Designing a minibinder for a small CPxCG-related zinc finger protein

The binder covers a surface made of loops, where cysteines and a tryptophan lie among polar and charged side chains. These loops belong to the target, a small CPxCG-related zinc finger protein from the Terrabacteria group, and the sequence shown may be one domain of it.

Target sequence: MTDSTADVEPAYRCEACGNKTRFDVFETVRRRRFAHFDLGGVSVTEEEEILGHSVEKIVCRWCDRSDAIEEFRPGDVP

Starting binder, a helical minibinder of 83 residues: SALKREVLEASNRIGEYIEPDDKEAEARQKSLIKMIVAAESSAELAILIRGQIRFLEENRHYYGDEFEELRARLERLLREASQ

Backbone model:
Amino acid sequence: MTDSTADVEPAYRCEACGNKTRFDVFETVRRRRFAHFDLGGVSVTEEEEILGHSVEKIVCRWCDRSDAIEEFRPGDVP
Amino acid sequence: SALKREVLEASNRIGEYIEPDDKEAEARQKSLIKMIVAAESSAELAILIRGQIRFLEENRHYYGDEFEELRARLERLLREASQ
């Protein structure tokens, strides 16, 4: 499986201030894509595969904490 | 404290309506929330709740039908903080 359902992004909550809507997510994504150009030079991406994904840091945009961020499945944030 | 938690919940909800490209409003809301987190007394919270009400009134255009409910919630919390 090269392009699985693993792309669903988690939801977050800051336990320090209760924020659940605004975060800066610092991440590294390694991907491969098929870049296909027509004769006019317009690019069409036809295939994409995520080869690696690493979340390095999540910062609450309201209180600036990064040490109080809890992850949840989408829709499960309390 | 339960009061601070309720104030933060209201402030977070108010923040949800601000357009991210409205940098002035976002910065004001960020400053309010940071001060609420740091508040150590109900007197401090009362001052900050008044600031949040002022923000809500000055940015009424974001809130539509939710405006009156949000203001009423903040006014209740202000009364509670002032006891």

The site comprises target residues A16 to R22 and R61 to D64, which the binder meets mainly with its first two helices. All structures and binding effects described here are computed predictions, not experimental measurements. Every mutation is in the binder, and each design is compared with its parent, the best design up to that point.

1. What does E26->Y, in helix 2, do? Result: Computed binding is about level, and the parent stays. The glutamate forms salt bridges with target R22 and R61 and rests against W62. Tyrosine keeps the W62 contact and trades the bridges for a hydrogen bond to the R61 backbone, while binder I18 loses its backbone hydrogen bond to R22. The gains and losses may cancel.

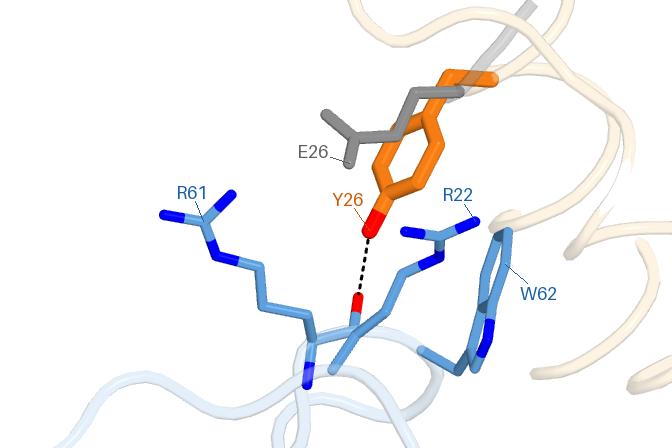
E26->Y beside target R22, R61 and W62, with the old side chain gray, the new one orange and target residues blue. These views use one predicted model apiece and draw its polar contacts as dashes; the text counts only contacts that most of the models share.

2. How does G15->Q, in helix 1, fare? Result: It scores below the parent and is dropped. The glycine backbone hydrogen bonds to target R22, whereas the glutamine design has no reliable placement on the target. A long side chain may crowd nearby target W62.

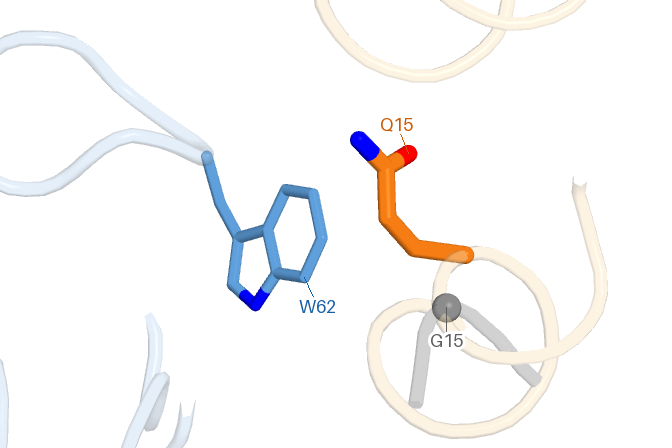
G15->Q with target W62.

3. What follows from P20->E, in the loop between helices 1 and 2? Result: Predicted binding hardly moves, so proline stays. Both residues only graze target R22, which suggests that the added negative charge finds no firm partner there.

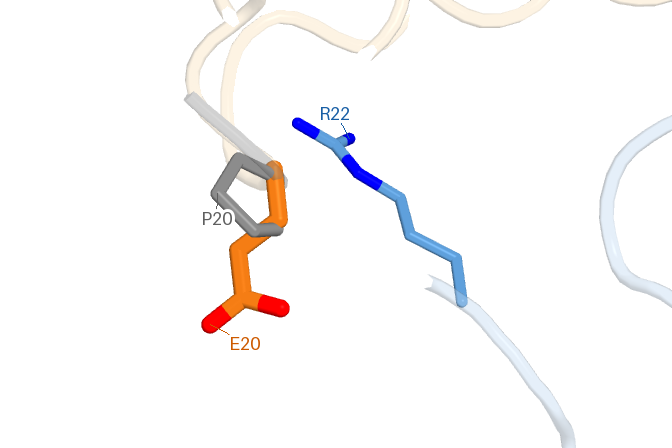
P20->E with target R22.

4. What is the effect of L8->F, in helix 1? Result: Computed binding goes down, and leucine is retained. Leucine sits against target C17, but with phenylalanine the binding arrangement is uncertain. The rigid ring may fit this spot less well.

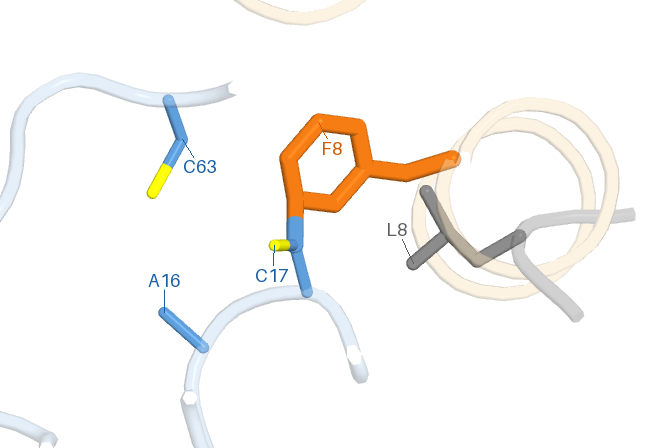
L8->F near target A16, C17 and C63.

5. How does K34->V, in helix 2, compare with the parent? Result: It is predicted to weaken binding and is not kept. Lysine lies along target C63 and forms a salt bridge with D64. The variant cannot be placed with confidence, plausibly because valine has neither the reach nor the charge for that role.

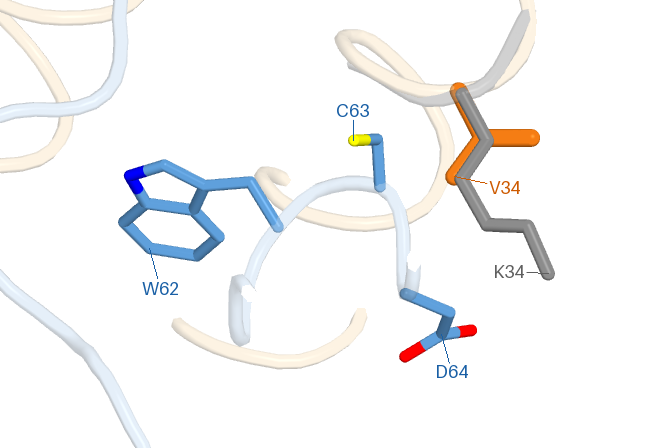
K34->V near target W62, C63 and D64.

6. What happens with G15->F? Result: The design scores below the parent and is set aside. Glycine lets the backbone approach target R22, while phenylalanine yields no dependable complex. As with glutamine, a large side chain probably lacks room.

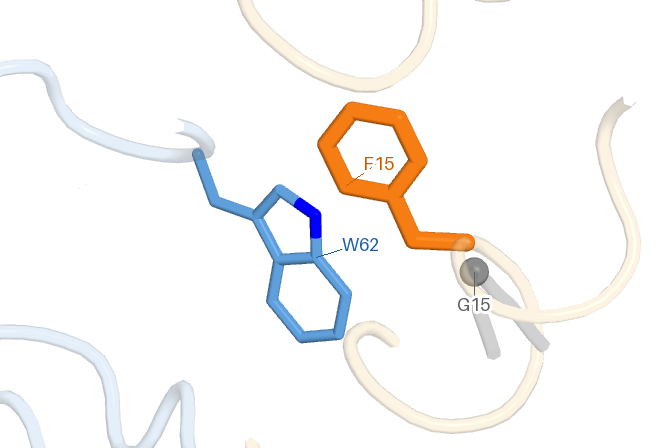
G15->F with target W62.

7. What does K30->T, in helix 2, change? Result: Computed binding goes down, so lysine stays. It hydrogen bonds to the backbone of target R61, leans on W62 and pairs with the charge of D64. The threonine design has no well-defined position, and so short and neutral a residue seems unlikely to replace those contacts.

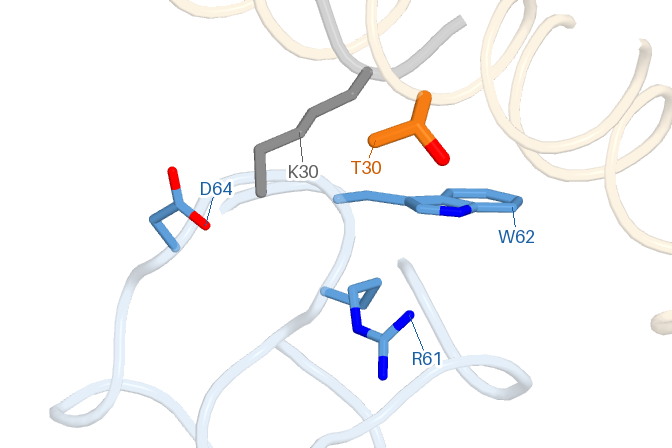
K30->T near target R61, W62 and D64.

8. How does E26->I fare? Result: It scores above the parent and is carried forward. Isoleucine gives up the salt bridges to target R22 and R61 but still touches W62, and binder K34 now also rests against target D64. A branched nonpolar side chain may suit the tryptophan ring better than a carboxylate does, and exposed salt bridges often contribute little.

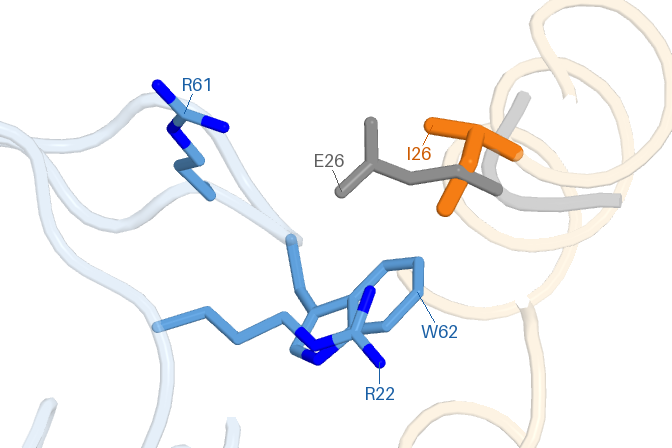
E26->I beside target R22, R61 and W62.

9. What is the effect of I33->K, in helix 2? Result: Computed binding goes down sharply, and the mutation is discarded. Isoleucine touches both target C17 and W62, spanning the two stretches of the site. Lysine leaves the complex unresolved, probably because burying a charge between these residues is costly.

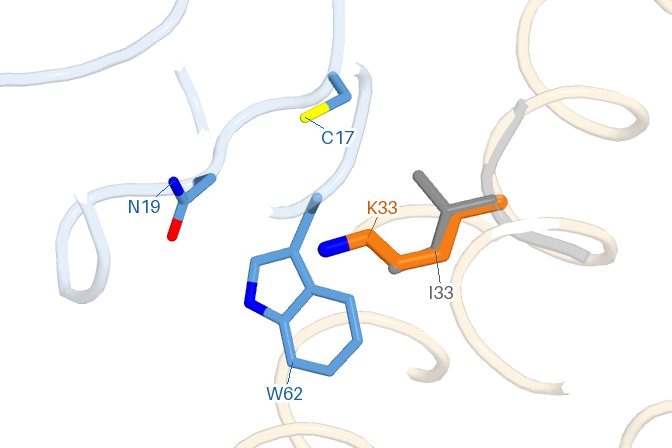
I33->K near target C17, N19 and W62.

10. What follows from D21->E, in the loop after helix 1? Result: The design scores about even with the parent, which stays. Neither acid makes a lasting contact with the target, so the extra length presumably has little to act on.

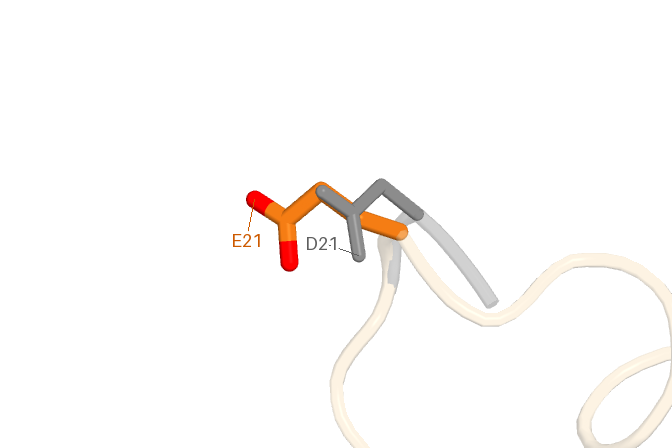
D21->E, with no target residue close enough to be drawn.

11. What do P20->E, I33->Q and K34->M do together? Result: They are predicted to weaken binding greatly, and none is kept. In the parent, P20 only brushes target R22, but I33 meets C17 and W62, and K34 meets C63 and D64. No trustworthy arrangement emerges for the variant. Added polarity at 33 and lost charge at 34 are likelier causes than P20->E, which is neutral alone in design 3, but their shares cannot be separated.

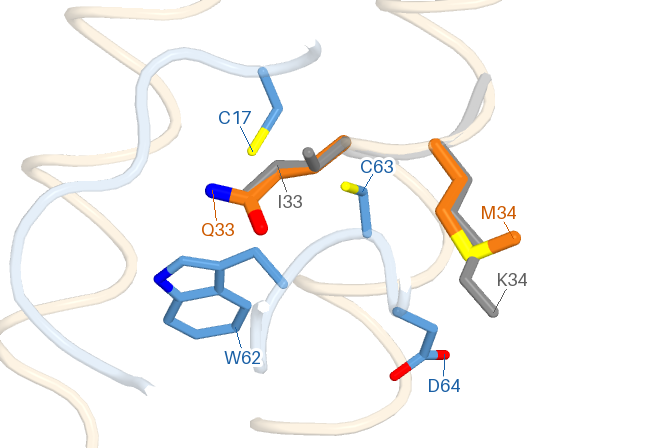
K34->M and I33->Q laid onto the parent's pose, near target C17, W62, C63 and D64.

12. How does the combination of L8->F, K30->G and V37->W fare? Result: It scores far below the parent and is dropped. Binder L8 and V37, the latter in helix 2, both touch target C17, while K30 engages target W62 and D64. The variant's placement is uncertain. Two large rings may crowd the cysteine, and glycine removes a charge and may loosen the helix, but no single mutation can take the blame.

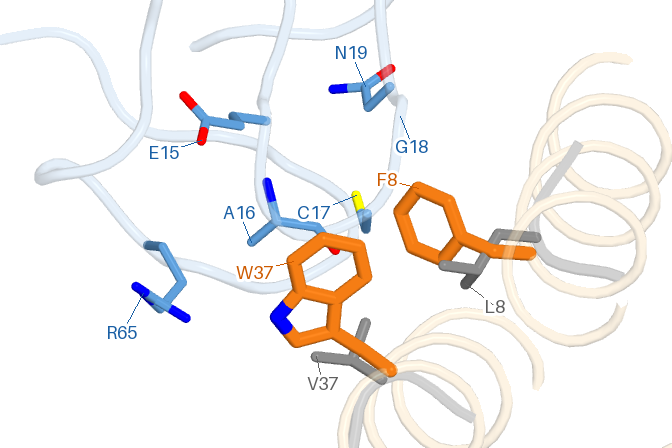
V37->W and L8->F laid onto the parent's pose, near target residues including A16, C17, G18 and N19.

13. What happens with L8->V? Result: Computed binding goes down steeply, so leucine remains. The parent's contact with target C17 gives way to a poorly defined complex. Valine may be too short to reach, and since phenylalanine also scores lower, shape seems to matter beyond being nonpolar.

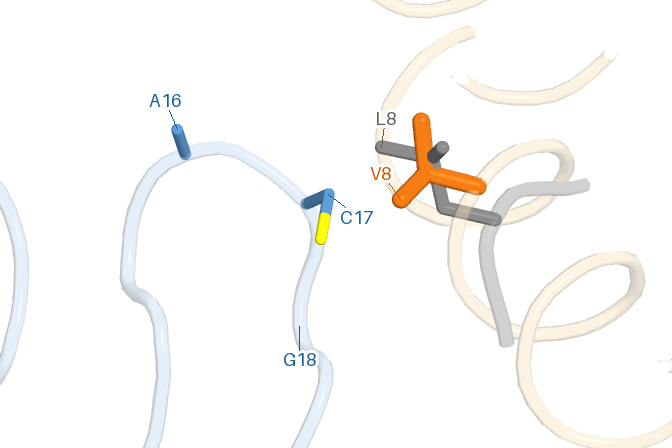
L8->V near target A16, C17 and G18.

14. What does N12->D, in helix 1, do? Result: It is predicted to weaken binding severely and is not adopted. Asparagine hydrogen bonds to the backbone of target C17, whereas the aspartate design finds no convincing fit. Aspartate is similar in size but lacks the amide donor, so it may leave an unpaired charge facing a backbone oxygen.

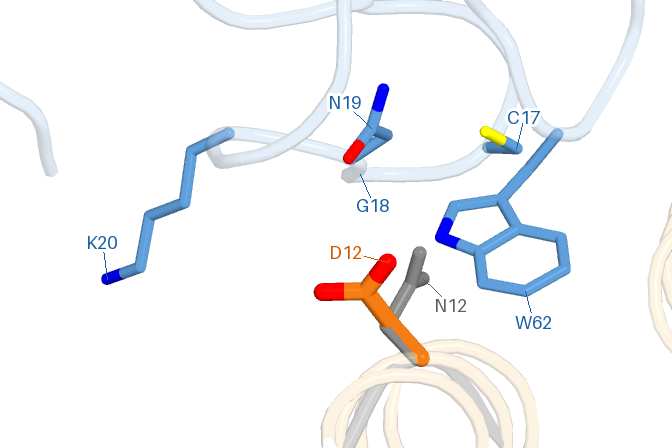
N12->D laid onto the parent's pose, near target C17, G18, N19, K20 and W62.

15. How does G15->S compare with the parent? Result: Computed binding goes up, and the mutation joins E26->I in the new parent. Serine preserves the backbone hydrogen bond to target R22 and adds contact with W62. It appears to fill a small space that cannot hold glutamine or phenylalanine.

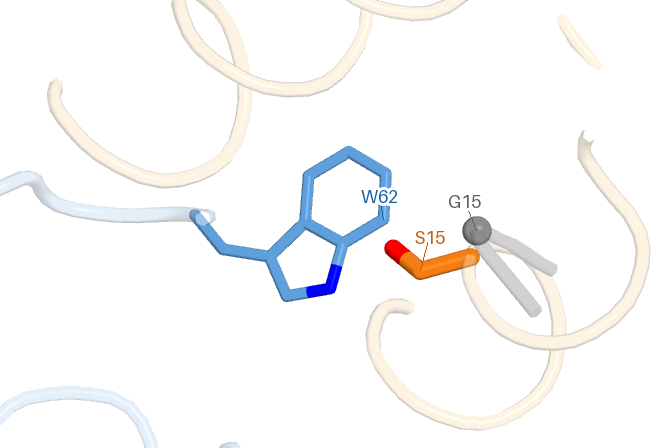
G15->S with target W62.

16. What comes of combining N12->W, Q29->M in helix 2 and Y62->K in helix 3? Result: The set is predicted to strengthen binding, and all three are carried forward. Binder W12 exchanges the hydrogen bond to target C17 for contact with N19, K20 and T21, including a hydrogen bond to T21. M29 lies against target W62 as glutamine does in the parent, and binder S15 gains a hydrogen bond to that tryptophan. Binder position 62 has no persistent target contact before or after. The broad ring at 12 is a plausible contributor, but no design isolates it.

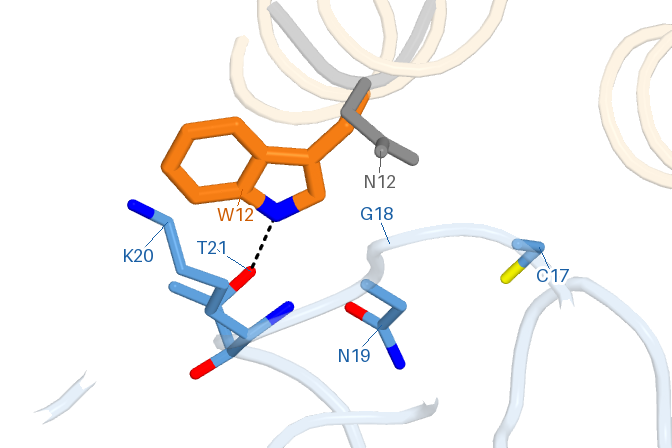
N12->W near target C17, G18, N19, K20 and T21.

17. What do L8->D and the loop mutations I18->K and E19->R do together? Result: The design scores far below the parent and is discarded. In the parent, L8 touches target C17, the I18 backbone hydrogen bonds to target R22, and E19 skims that arginine. The variant has no reliable binding position. An acid beside C17 and positive charges near R22 could each be unfavorable.

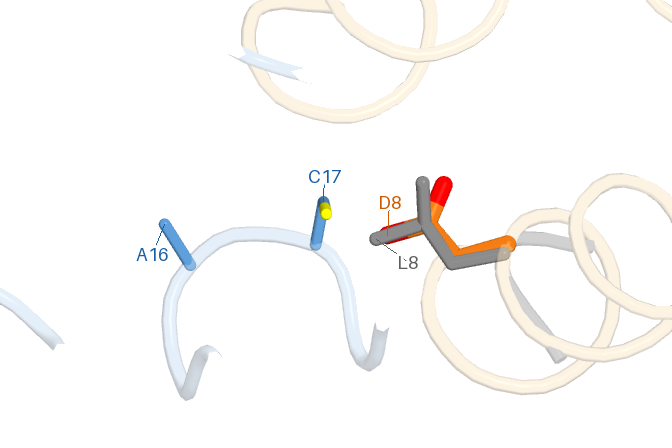
L8->D laid onto the parent's pose, near target A16 and C17.

18. What is the effect of I26->L? Result: Computed binding goes down by a wide margin, and isoleucine stays. It rests on target W62, while the leucine design cannot be placed securely. The contacts do not explain so large a gap between isomers, though the position of the branch may matter.

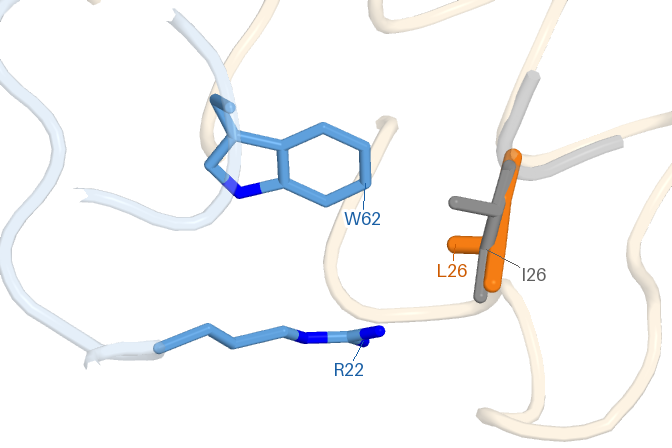
I26->L beside target R22 and W62.

The best overall is design 16, which carries N12->W, G15->S, E26->I, Q29->M and Y62->K. It scores far above the starting binder, and its interface is predicted with confidence.

Final sequence: SALKREVLEASWRISEYIEPDDKEAIARMKSLIKMIVAAESSAELAILIRGQIRFLEENRHKYGDEFEELRARLERLLREASQ

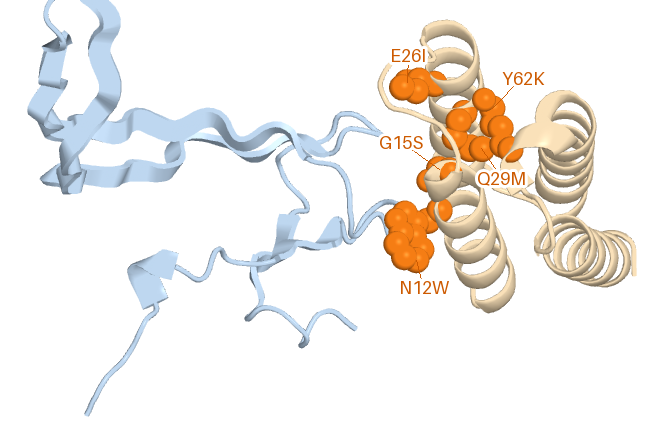
The whole final complex, with the target pale blue, the binder pale orange and side chains that differ from the start as orange spheres.

Against this target, the predictions favor closely fitted, mostly nonpolar contact around target C17 and W62. Binder L8 and V37 cover the cysteine, I26 and M29 meet the tryptophan, and I33 spans both. Exact shape counts, with leucine preferred at 8 and isoleucine at 26, while position 15 does best with a small serine. The support for M29, and for tryptophan at 12 along target N19 to T21, comes only from a combined design.

Around that center, the predictions favor lysines at binder positions 30 and 34, whose long chains lie against the target and pair with its D64. Target R22 takes backbone hydrogen bonds from binder S15, E16 and I18, and E16 adds a salt bridge to it and a hydrogen bond to target T21. The changes tried singly at loop positions 20 and 21 make little difference. The mutations to avoid, by these predictions, are bulky residues at 15, aspartate at 12, lysine at 33, short neutral residues at 30 or 34, phenylalanine or valine at 8, and leucine at 26.